# Nanobody mutants against an Aeromonas tetratricopeptide repeat protein

The surface covered by the nanobody consisted of helices and connecting loops of an Aeromonas tetratricopeptide repeat protein, with hydrophobic, polar and charged side chains. All structures and outcomes were computed, with rankings drawn from predicted interfaces rather than measurements.

Target sequence: MEKDVGLFGELKGLAQLVGIGDVAKLVGEAAVETVTGKPIANERKELPSHAQAYAEKQYQLAMVTTERKQAMALLLDAAQLGHIEAQYQLGVQHQLNFDEINNAWIAANWYRRAAEQGHAMAQFSLAEMYHNGEGVNHDNKHAVKWYLLAAQKGLVEAQSSLAHMYVKGFGVNKDLPQAIFWYQKAAAQGDNNALDYLSRLR

Starting nanobody: QVQLQESGGGLVQAGGSLRLSCKASGIIFRFYPVTWYRQAPGKERELVALIISTGATKTVDSVKGRFTISRDNVQNTVYLEMNNLKPEDTAVYYCNARRRASGDDYWGQGTQVTVSS

The predicted pose of the binder on its target:
């Protein structure tokens, strides 16, 4: 009674399973203990490699497709299967579609999925949306948390923005030592705002 | 006090190029979505190009491949590079910075672009 999940028709079912993000947690829990029952099977509760290859193929095709509706459909295929860059790009495409609040809300949701998987630019983008109240309720505390995650990954835009939050006390208490620390990180990567800010200090 | 100041408009022959600038004071452009709009005589104002804080951009189909929006964070300025200009591009061009959370909606006074045949 072995499960045959190798067909592409079953990939949409797997996308629903990935959307219930609990599967990766179950695999990790089972591997923590001394092996009981199925230790090898417990370590491999991610999408099959051919589903990942399919998602990558759809993403690559989307990037060369000029017709926007087709490109969006291809991005959606990949994003629903958990493709991180496709989730980020869907967020960008919805945010750039100036067709009202629903697109901003959709963008924030796609950014959140990519950001929760560690995508630095998606973390930065979601932080910007919290800071601006675009697609989500305005919340500088959430903005700072997402900026920090992206800044810790070395994203220069997030480092500069986080420093600015400490200068102004947006979502955190004003903290010039912290602002200087993050501006120094951004300046080391050539951020002109950071270089300008630091040049005014003695 | 927030001010947006457009510049770089003028009279140009068809096929020519112009570069519009929008310089801000009182806000930091990196933290705002910034949009170029245009309004031709007798027509409604229409979006031309958009840049968001990540640096991602959008241009409308009628100017795609000809117009490019960009941002210089040091100068706190957003640009609209316009190439291969056509008489149909004749309009007053406006810069807009908007942030929903604060209700901010800032506009420049506009700069005239006139493309002669």
């Amino acid at each position: 009674m072995e499960k045959d999940v190798g067909l592409f028709g079953e990939l949409k079912g797997l996308a629903q399973l990935v959307g219930i993000g609990d599967v990766a947690k179950l695999v990790g829990e089972a591997a923590v203990e001394t092996v009981t029952g199925k230790p090898i099977a417990n370590e491999r509760k991610e999408l099959p490699s051919h589903a990942q290859a399919y998602a990558e193929k759809q993403y690559q095709l989307a990037m060369v497709t000029t017709e926007r509706k087709q490109a969006m459909a291809l991005l959606l295929d990949a994003a629903q299967l958990g493709h991180i860059e496709a989730q980020y790009q869907l967020g960008v495409q919805h945010q750039l579609n100036f067709d009202e609040i629903n697109n901003a809300w959709i963008a924030a949701n796609w950014y959140r999925r990519a950001a929760e998987q560690g995508h630095a630019m998606a973390q930065f983008s979601l932080a910007e949306m919290y800071h601006n109240g675009e697609g989500v309720n305005h919340d500088n505390k959430h903005a700072v948390k997402w900026y920090l995650l992206a800044a810790q990954k070395g994203l220069v835009e997030a480092q500069s923005s986080l420093a600015h939050m400490y200068v102004k006390g947006f979502g955190v208490n004003k903290d010039l030592p912290q602002a200087i620390f993050w501006y120094q990180k951004a300046a080391a990567q050539g951020d002109n705002n950071a270089l300008d800010y630091l040049s005014r200090l003695r | 006090q927030v001010q947006l100041q457009e510049s770089g408009g003028g009279l140009v022959q068809a096929g020519g190029s112009l570069r519009l600038s929008c310089k801000a004071s009182g806000i930091i452009f990196r933290f705002y979505p910034v949009t170029w709009y245009r309004q031709a005589p007798g027509k409604e104002r229409e979006l031309v190009a958009l840049i968001i804080s990540t640096g991602a951009t959008k241009t409308v189909d009628s100017v795609k491949g000809r117009f490019t929006i960009s941002r210089d964070n040091v100068q706190n300025t957003v640009y609209l590079e316009m190439n291969n200009l056509k008489p149909e591009d004749t309009a007053v061009y406006y810069c807009n910075a908007r942030r929903r959370a604060s209700g901010d909606d800032y506009w420049g006074q506009g700069t005239q672009v006139t493309v002669s045949s």

Residues are numbered sequentially along each chain, without an antibody numbering scheme. All mutations were in the nanobody, and each mutant was compared with the parent sequence, the best design up to that point.

## CDR3 and the base of CDR2

Arg100→Phe altered CDR3 of the starting nanobody, which had no reliable placement on the target and so no assignable contacts. The mutant ranked lower. Its placement was also uncertain, leaving the decline unexplained.

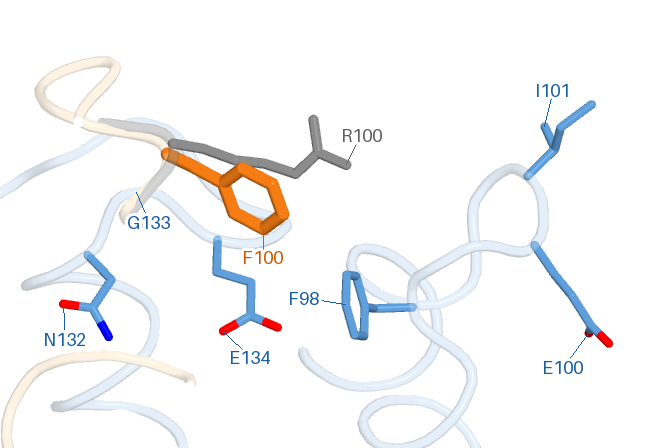
Arg100→Phe near target Phe98, Asn132 and Glu134, with the old side chain gray, the new one orange and target residues blue. In every panel, a dashed line is a polar contact in that particular model; some don't hold up in repeat predictions, and the text doesn't count them.

Leu50→Gly removed a CDR2 side chain from the same unplaced design. The predicted effect was positive, and the mutant became the parent sequence. The nanobody now docked with Gly50 grazing target Leu96 and Phe98, perhaps because the deletion of bulk made room for them.

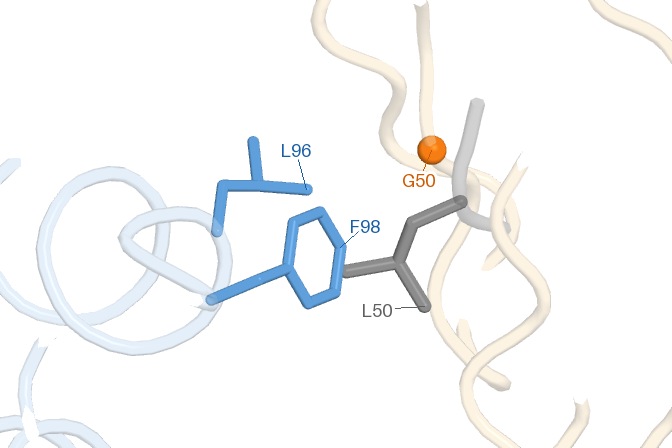
Leu50→Gly beside target Leu96 and Phe98.

Gly50→Ile put a branched side chain at this light contact with target Leu96 and Phe98. It was predicted to be very harmful and was discarded. The docking became unreliable, as with leucine, suggesting little room here.

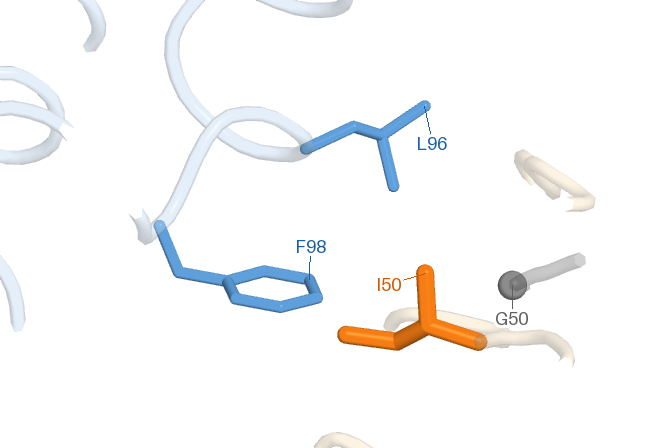
Gly50→Ile beside target Leu96 and Phe98.

Arg99→Phe replaced a CDR3 residue that hydrogen-bonded to and lay against target Asn132. The mutant ranked higher and was carried forward. Phe99 only brushed Asn132, but the nanobody shifted: Phe31 met target His164, Tyr32 met Asn132 and Ser53 met Glu128, while Thr54 left Ser125. The gain probably reflected this repositioning.

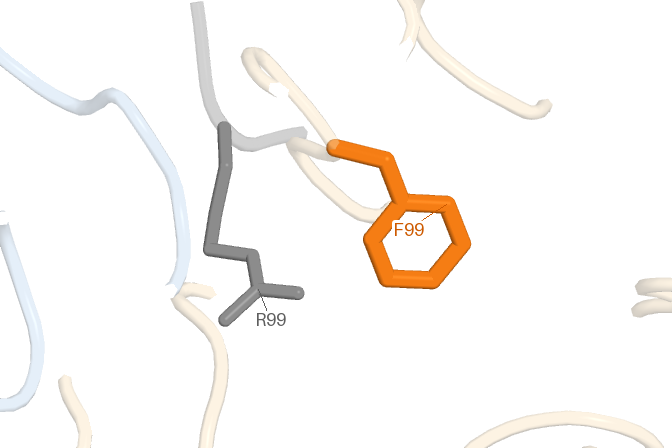
Arg99→Phe, with the old binder laid onto the new pose.

Arg100→Ser shortened a residue that rested on target Gly133 and Glu134 and formed a main-chain hydrogen bond with Asn132. The predicted effect was negative, so arginine stayed. Serine made only glancing contact with these residues, and the longer side chain may have helped hold CDR3 against them in this pose.

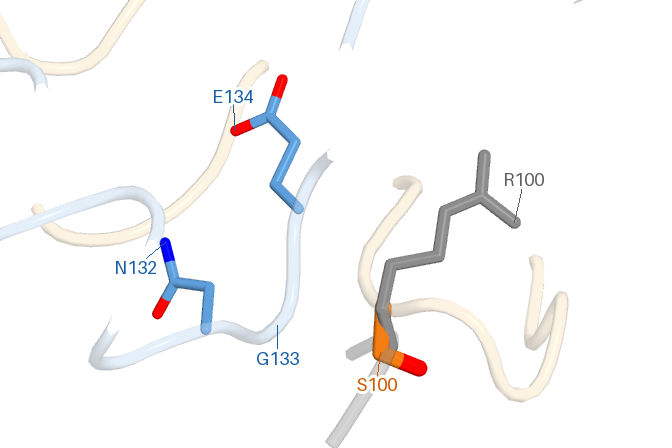
Arg100→Ser beside target Asn132, Gly133 and Glu134.

## CDR1 and its neighboring loops

Pro33→Arg changed a CDR1 residue lying against target Phe98. This mutant ranked far higher and became the parent sequence. Arg33 kept that contact while the nanobody shifted again. Arg30 gained a salt bridge to target Glu128, and Thr54 settled on Ser125 and Glu128. Phe31 lost a backbone hydrogen bond to Asn132, Tyr32 left Asn132, and Ser53 stopped packing on Glu128. The new ion pair plausibly contributed to the gain.

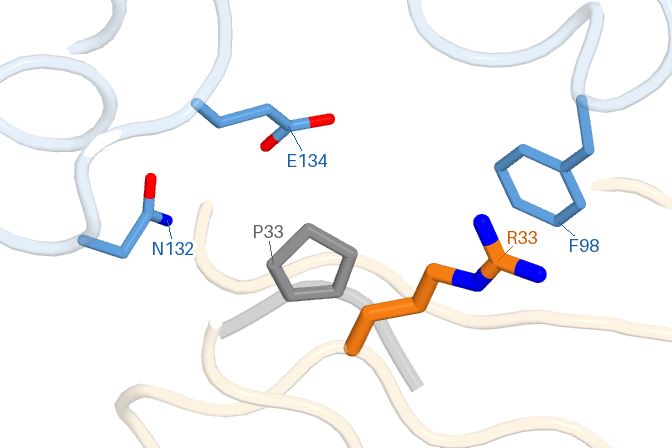
Pro33→Arg near target Phe98, Asn132 and Glu134.

In Arg30→His + Ser53→Leu + Arg100→Ser, the original Arg30 paired with target Glu128 and hydrogen-bonded to Ser161, Ser53 hydrogen-bonded to Glu128, and Arg100 touched Gly133. The predicted effect was strongly negative, and the set was dropped. No dependable pose remained. Removing polar partners of Glu128 was a plausible cause, although the mutations were not separated.

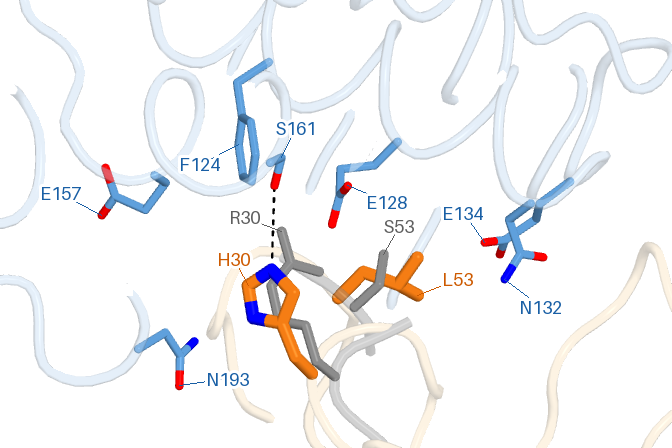
Arg30→His + Ser53→Leu near target Phe124, Glu128 and Ser161.

Ile52→Tyr enlarged a CDR2 residue nestled against target Gln95, Leu96 and Phe98. The mutant ranked far lower, and isoleucine was retained. The nanobody could no longer be placed reliably, possibly because the phenolic ring was too large for this site.

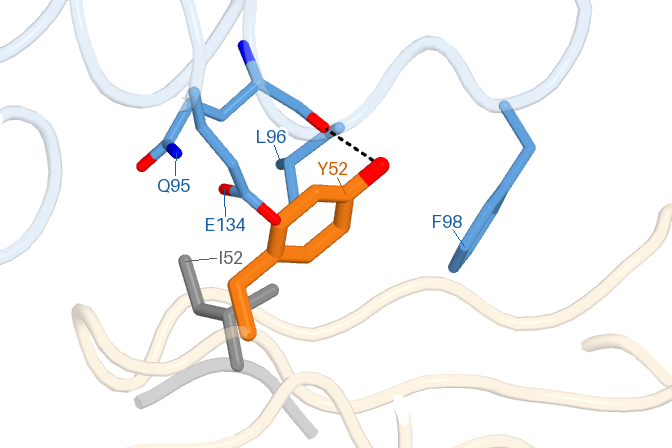
Ile52→Tyr beside target Gln95, Leu96 and Phe98.

Arg30→Glu + Arg33→Lys + Ala101→Leu affected the Arg30 bonds to target Glu128 and Ser161, the Arg33 contact with Phe98, and Ala101, which lay on Asn132 and His138 and shared a main-chain hydrogen bond with Asn132. The combination was predicted to be very harmful and was rejected. Its pose was unresolved. Repulsion from Glu128 or crowding by leucine could each have contributed.

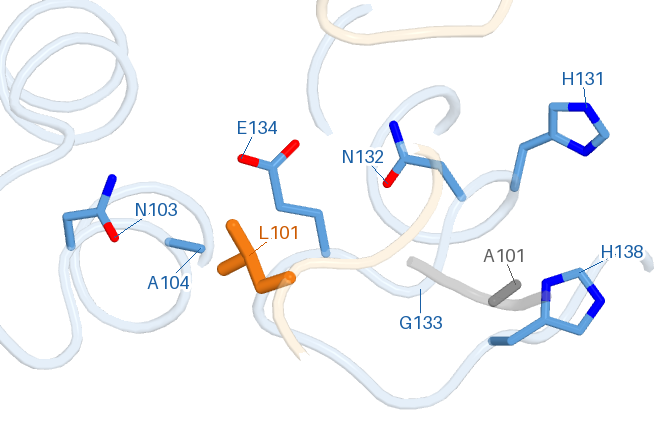
Ala101→Leu near target Asn132 and His138, with the mutant laid onto the earlier design's pose.

## The edges of CDR2 and CDR3

Lys58→Arg exchanged a CDR2 residue that contacted target Leu96 and Phe98 and hydrogen-bonded to the Leu96 backbone. It was predicted to be harmless but no better, and was not adopted. Arg58 kept the Leu96 contacts, left Phe98 and formed a salt bridge with target Asp99, while nanobody Lys64 bonded to the backbone of target Thr66. Arg58 also pressed against the like-charged target Arg68, which may have offset these gains.

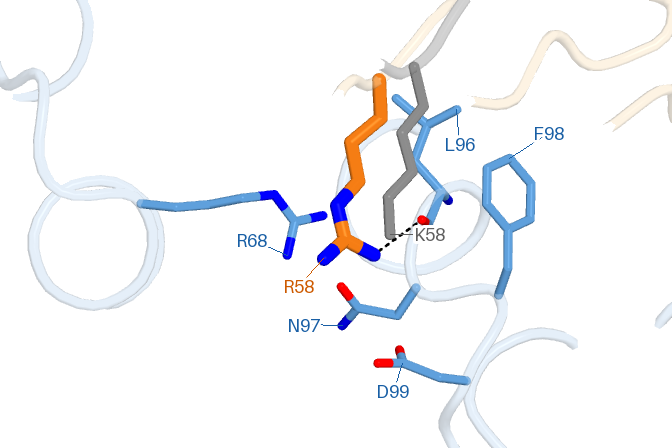
Lys58→Arg near target Arg68, Leu96 and Asp99.

Arg100→Ser was tested alone again, now that Arg100 rested only on target Gly133. The ranking was essentially unchanged, and the parent sequence stood. Serine again skimmed target Asn132, Gly133 and Glu134. Arginine apparently had less to lose in this pose.

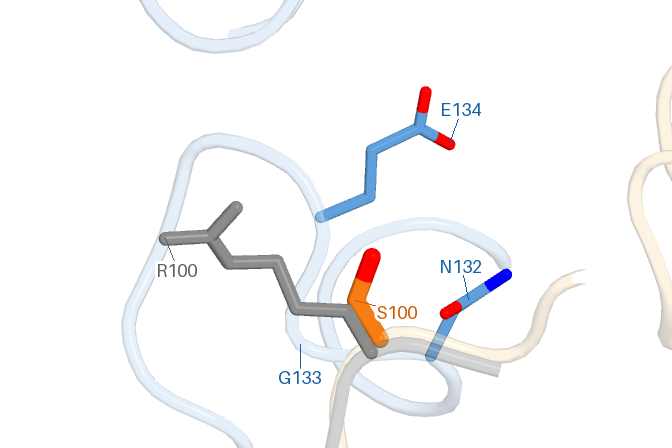
Arg100→Ser beside target Asn132, Gly133 and Glu134.

## Contacts along the target helices

Arg30→Gly + Thr54→Phe + Thr57→His altered the partner of target Glu128 and Ser161, a threonine seated on Phe124, Ser125 and Glu128, and another grazing Leu96. The mutant ranked far lower and was set aside. It lacked a reliable pose, perhaps through loss of the salt bridge, added bulk, or both.

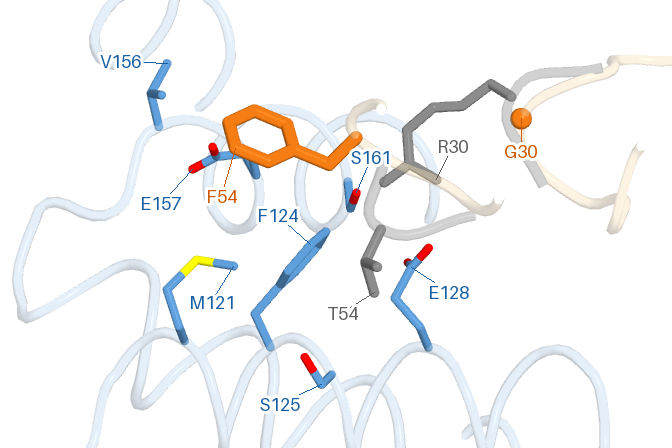
Thr54→Phe + Arg30→Gly near target Phe124, Ser125, Glu128 and Ser161, with the mutant laid onto the earlier design's pose.

Thr54→Tyr changed only the contact with target Phe124, Ser125 and Glu128. The predicted effect was strongly negative, and threonine remained. Tyr54 lay on target Met121 and Phe124 instead. Arg100 gained contact with target Glu134, but Lys58 lost its bond to the Leu96 backbone. The ring probably could not fit where threonine had sat.

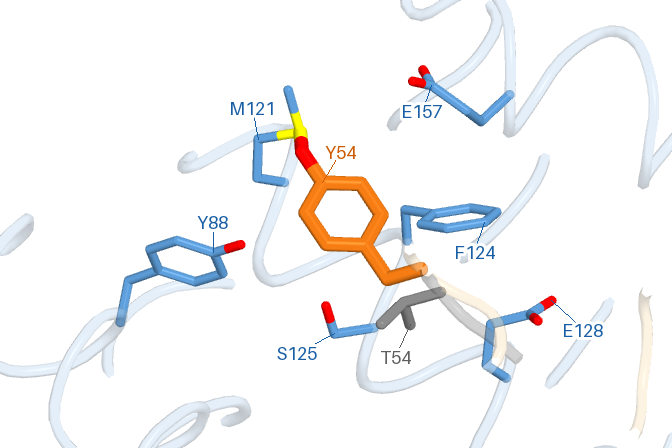
Thr54→Tyr near target Met121, Phe124, Ser125 and Glu128.

Before Phe31→Tyr + Phe99→Asp + Arg100→Leu, Phe31 lay on target His131 and His164, Phe99 on His131 and Asn132, and Arg100 on Gly133. The set was predicted to be very harmful and was not kept. Tyr31 preserved its contacts and Leu100 met target Glu134, but Asp99 had no stable partner, and Ala101 stopped packing against Asn132 and His138. Loss of the ring at 99 may have loosened CDR3, though it was not tested alone here.

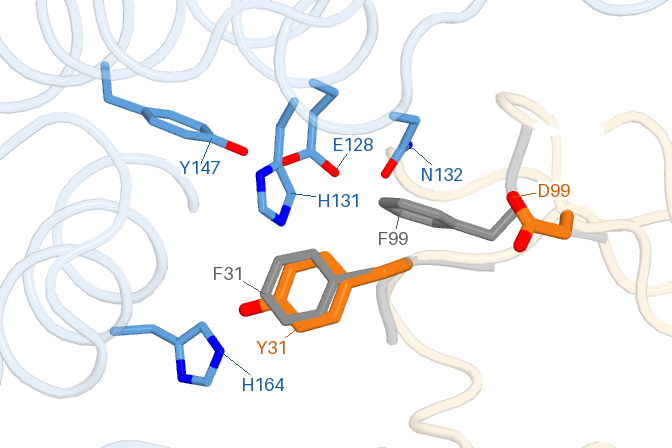
Phe31→Tyr + Phe99→Asp near target His131, Asn132 and His164.

## The flanks and center of the interface

Phe29→Leu + Thr57→Ser + Lys58→Arg combined a position without steady target contact, a light touch on target Leu96, and the lysine contacting Leu96 and Phe98. The mutant ranked higher and became the parent sequence. Leu29 and Ser57 behaved like their predecessors, Arg58 bonded to the Leu96 backbone beside target Arg68, and Arg33 gained a hydrogen bond to the Phe98 backbone. That bond may have helped. Lys58→Arg alone had been neutral, and no single mutation could be credited.

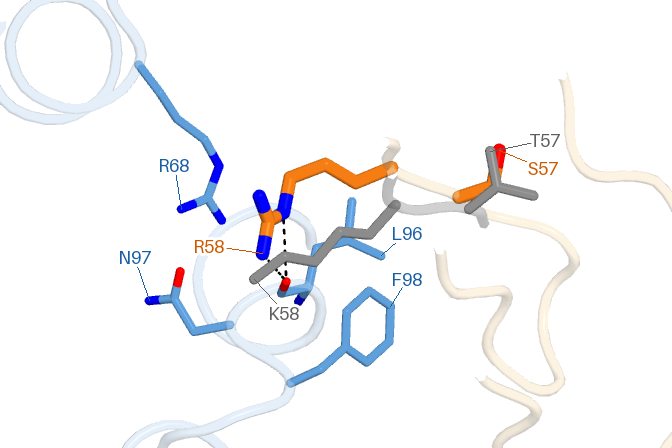
Lys58→Arg + Thr57→Ser near target Arg68, Leu96 and Phe98.

Ile52→Gly + Arg100→Leu + Gly103→Glu replaced the isoleucine on target Gln95, Leu96 and Phe98, the arginine on Gly133, and a glycine without lasting contact. The predicted effect was strongly negative, so the parent sequence was retained. No credible docking emerged. Lost hydrophobic packing at 52 was a likely but unisolated cause.

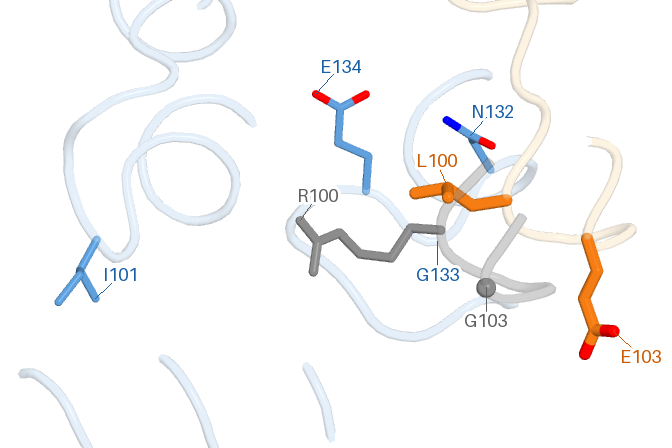
Arg100→Leu + Gly103→Glu near target Asn132, Gly133 and Glu134.

## The interface as a whole

The best design carried Phe29→Leu + Pro33→Arg + Leu50→Gly + Thr57→Ser + Lys58→Arg + Arg99→Phe. It ranked far above the start and had a confidently predicted interface.

Final nanobody: QVQLQESGGGLVQAGGSLRLSCKASGIILRFYRVTWYRQAPGKERELVAGIISTGASRTVDSVKGRFTISRDNVQNTVYLEMNNLKPEDTAVYYCNARFRASGDDYWGQGTQVTVSS

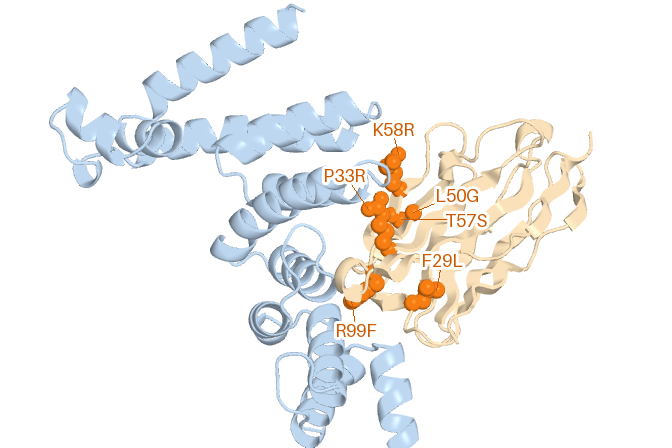
The final complex, with the target pale blue, the binder pale orange and side chains that differ from the start as orange spheres.

The predictions favored surrounding target Leu96 and Phe98 with nanobody Ile52, Thr35, Leu47 and Ala56, while glycine at 50 left room. Arginine at 33 lay on Phe98, bonded to its backbone and paired with target Glu134, and a long basic residue at 58 reached the Leu96 backbone. Target Glu128 was best served by positive Arg30 and the small hydroxyl side chains of Ser53 and Thr54. Aromatic rings at 31 and 99 covered target His131, His164 and Asn132, with the small Ala101 bonding to the Asn132 backbone. Position 100 tolerated serine only in the later pose.

The predictions argued against bulk at 50 and tyrosine at 52 or 54. Less certainly, since these changes came only in combinations, they disfavored losing the positive charge at 30, glycine at 52 and an acid at 99.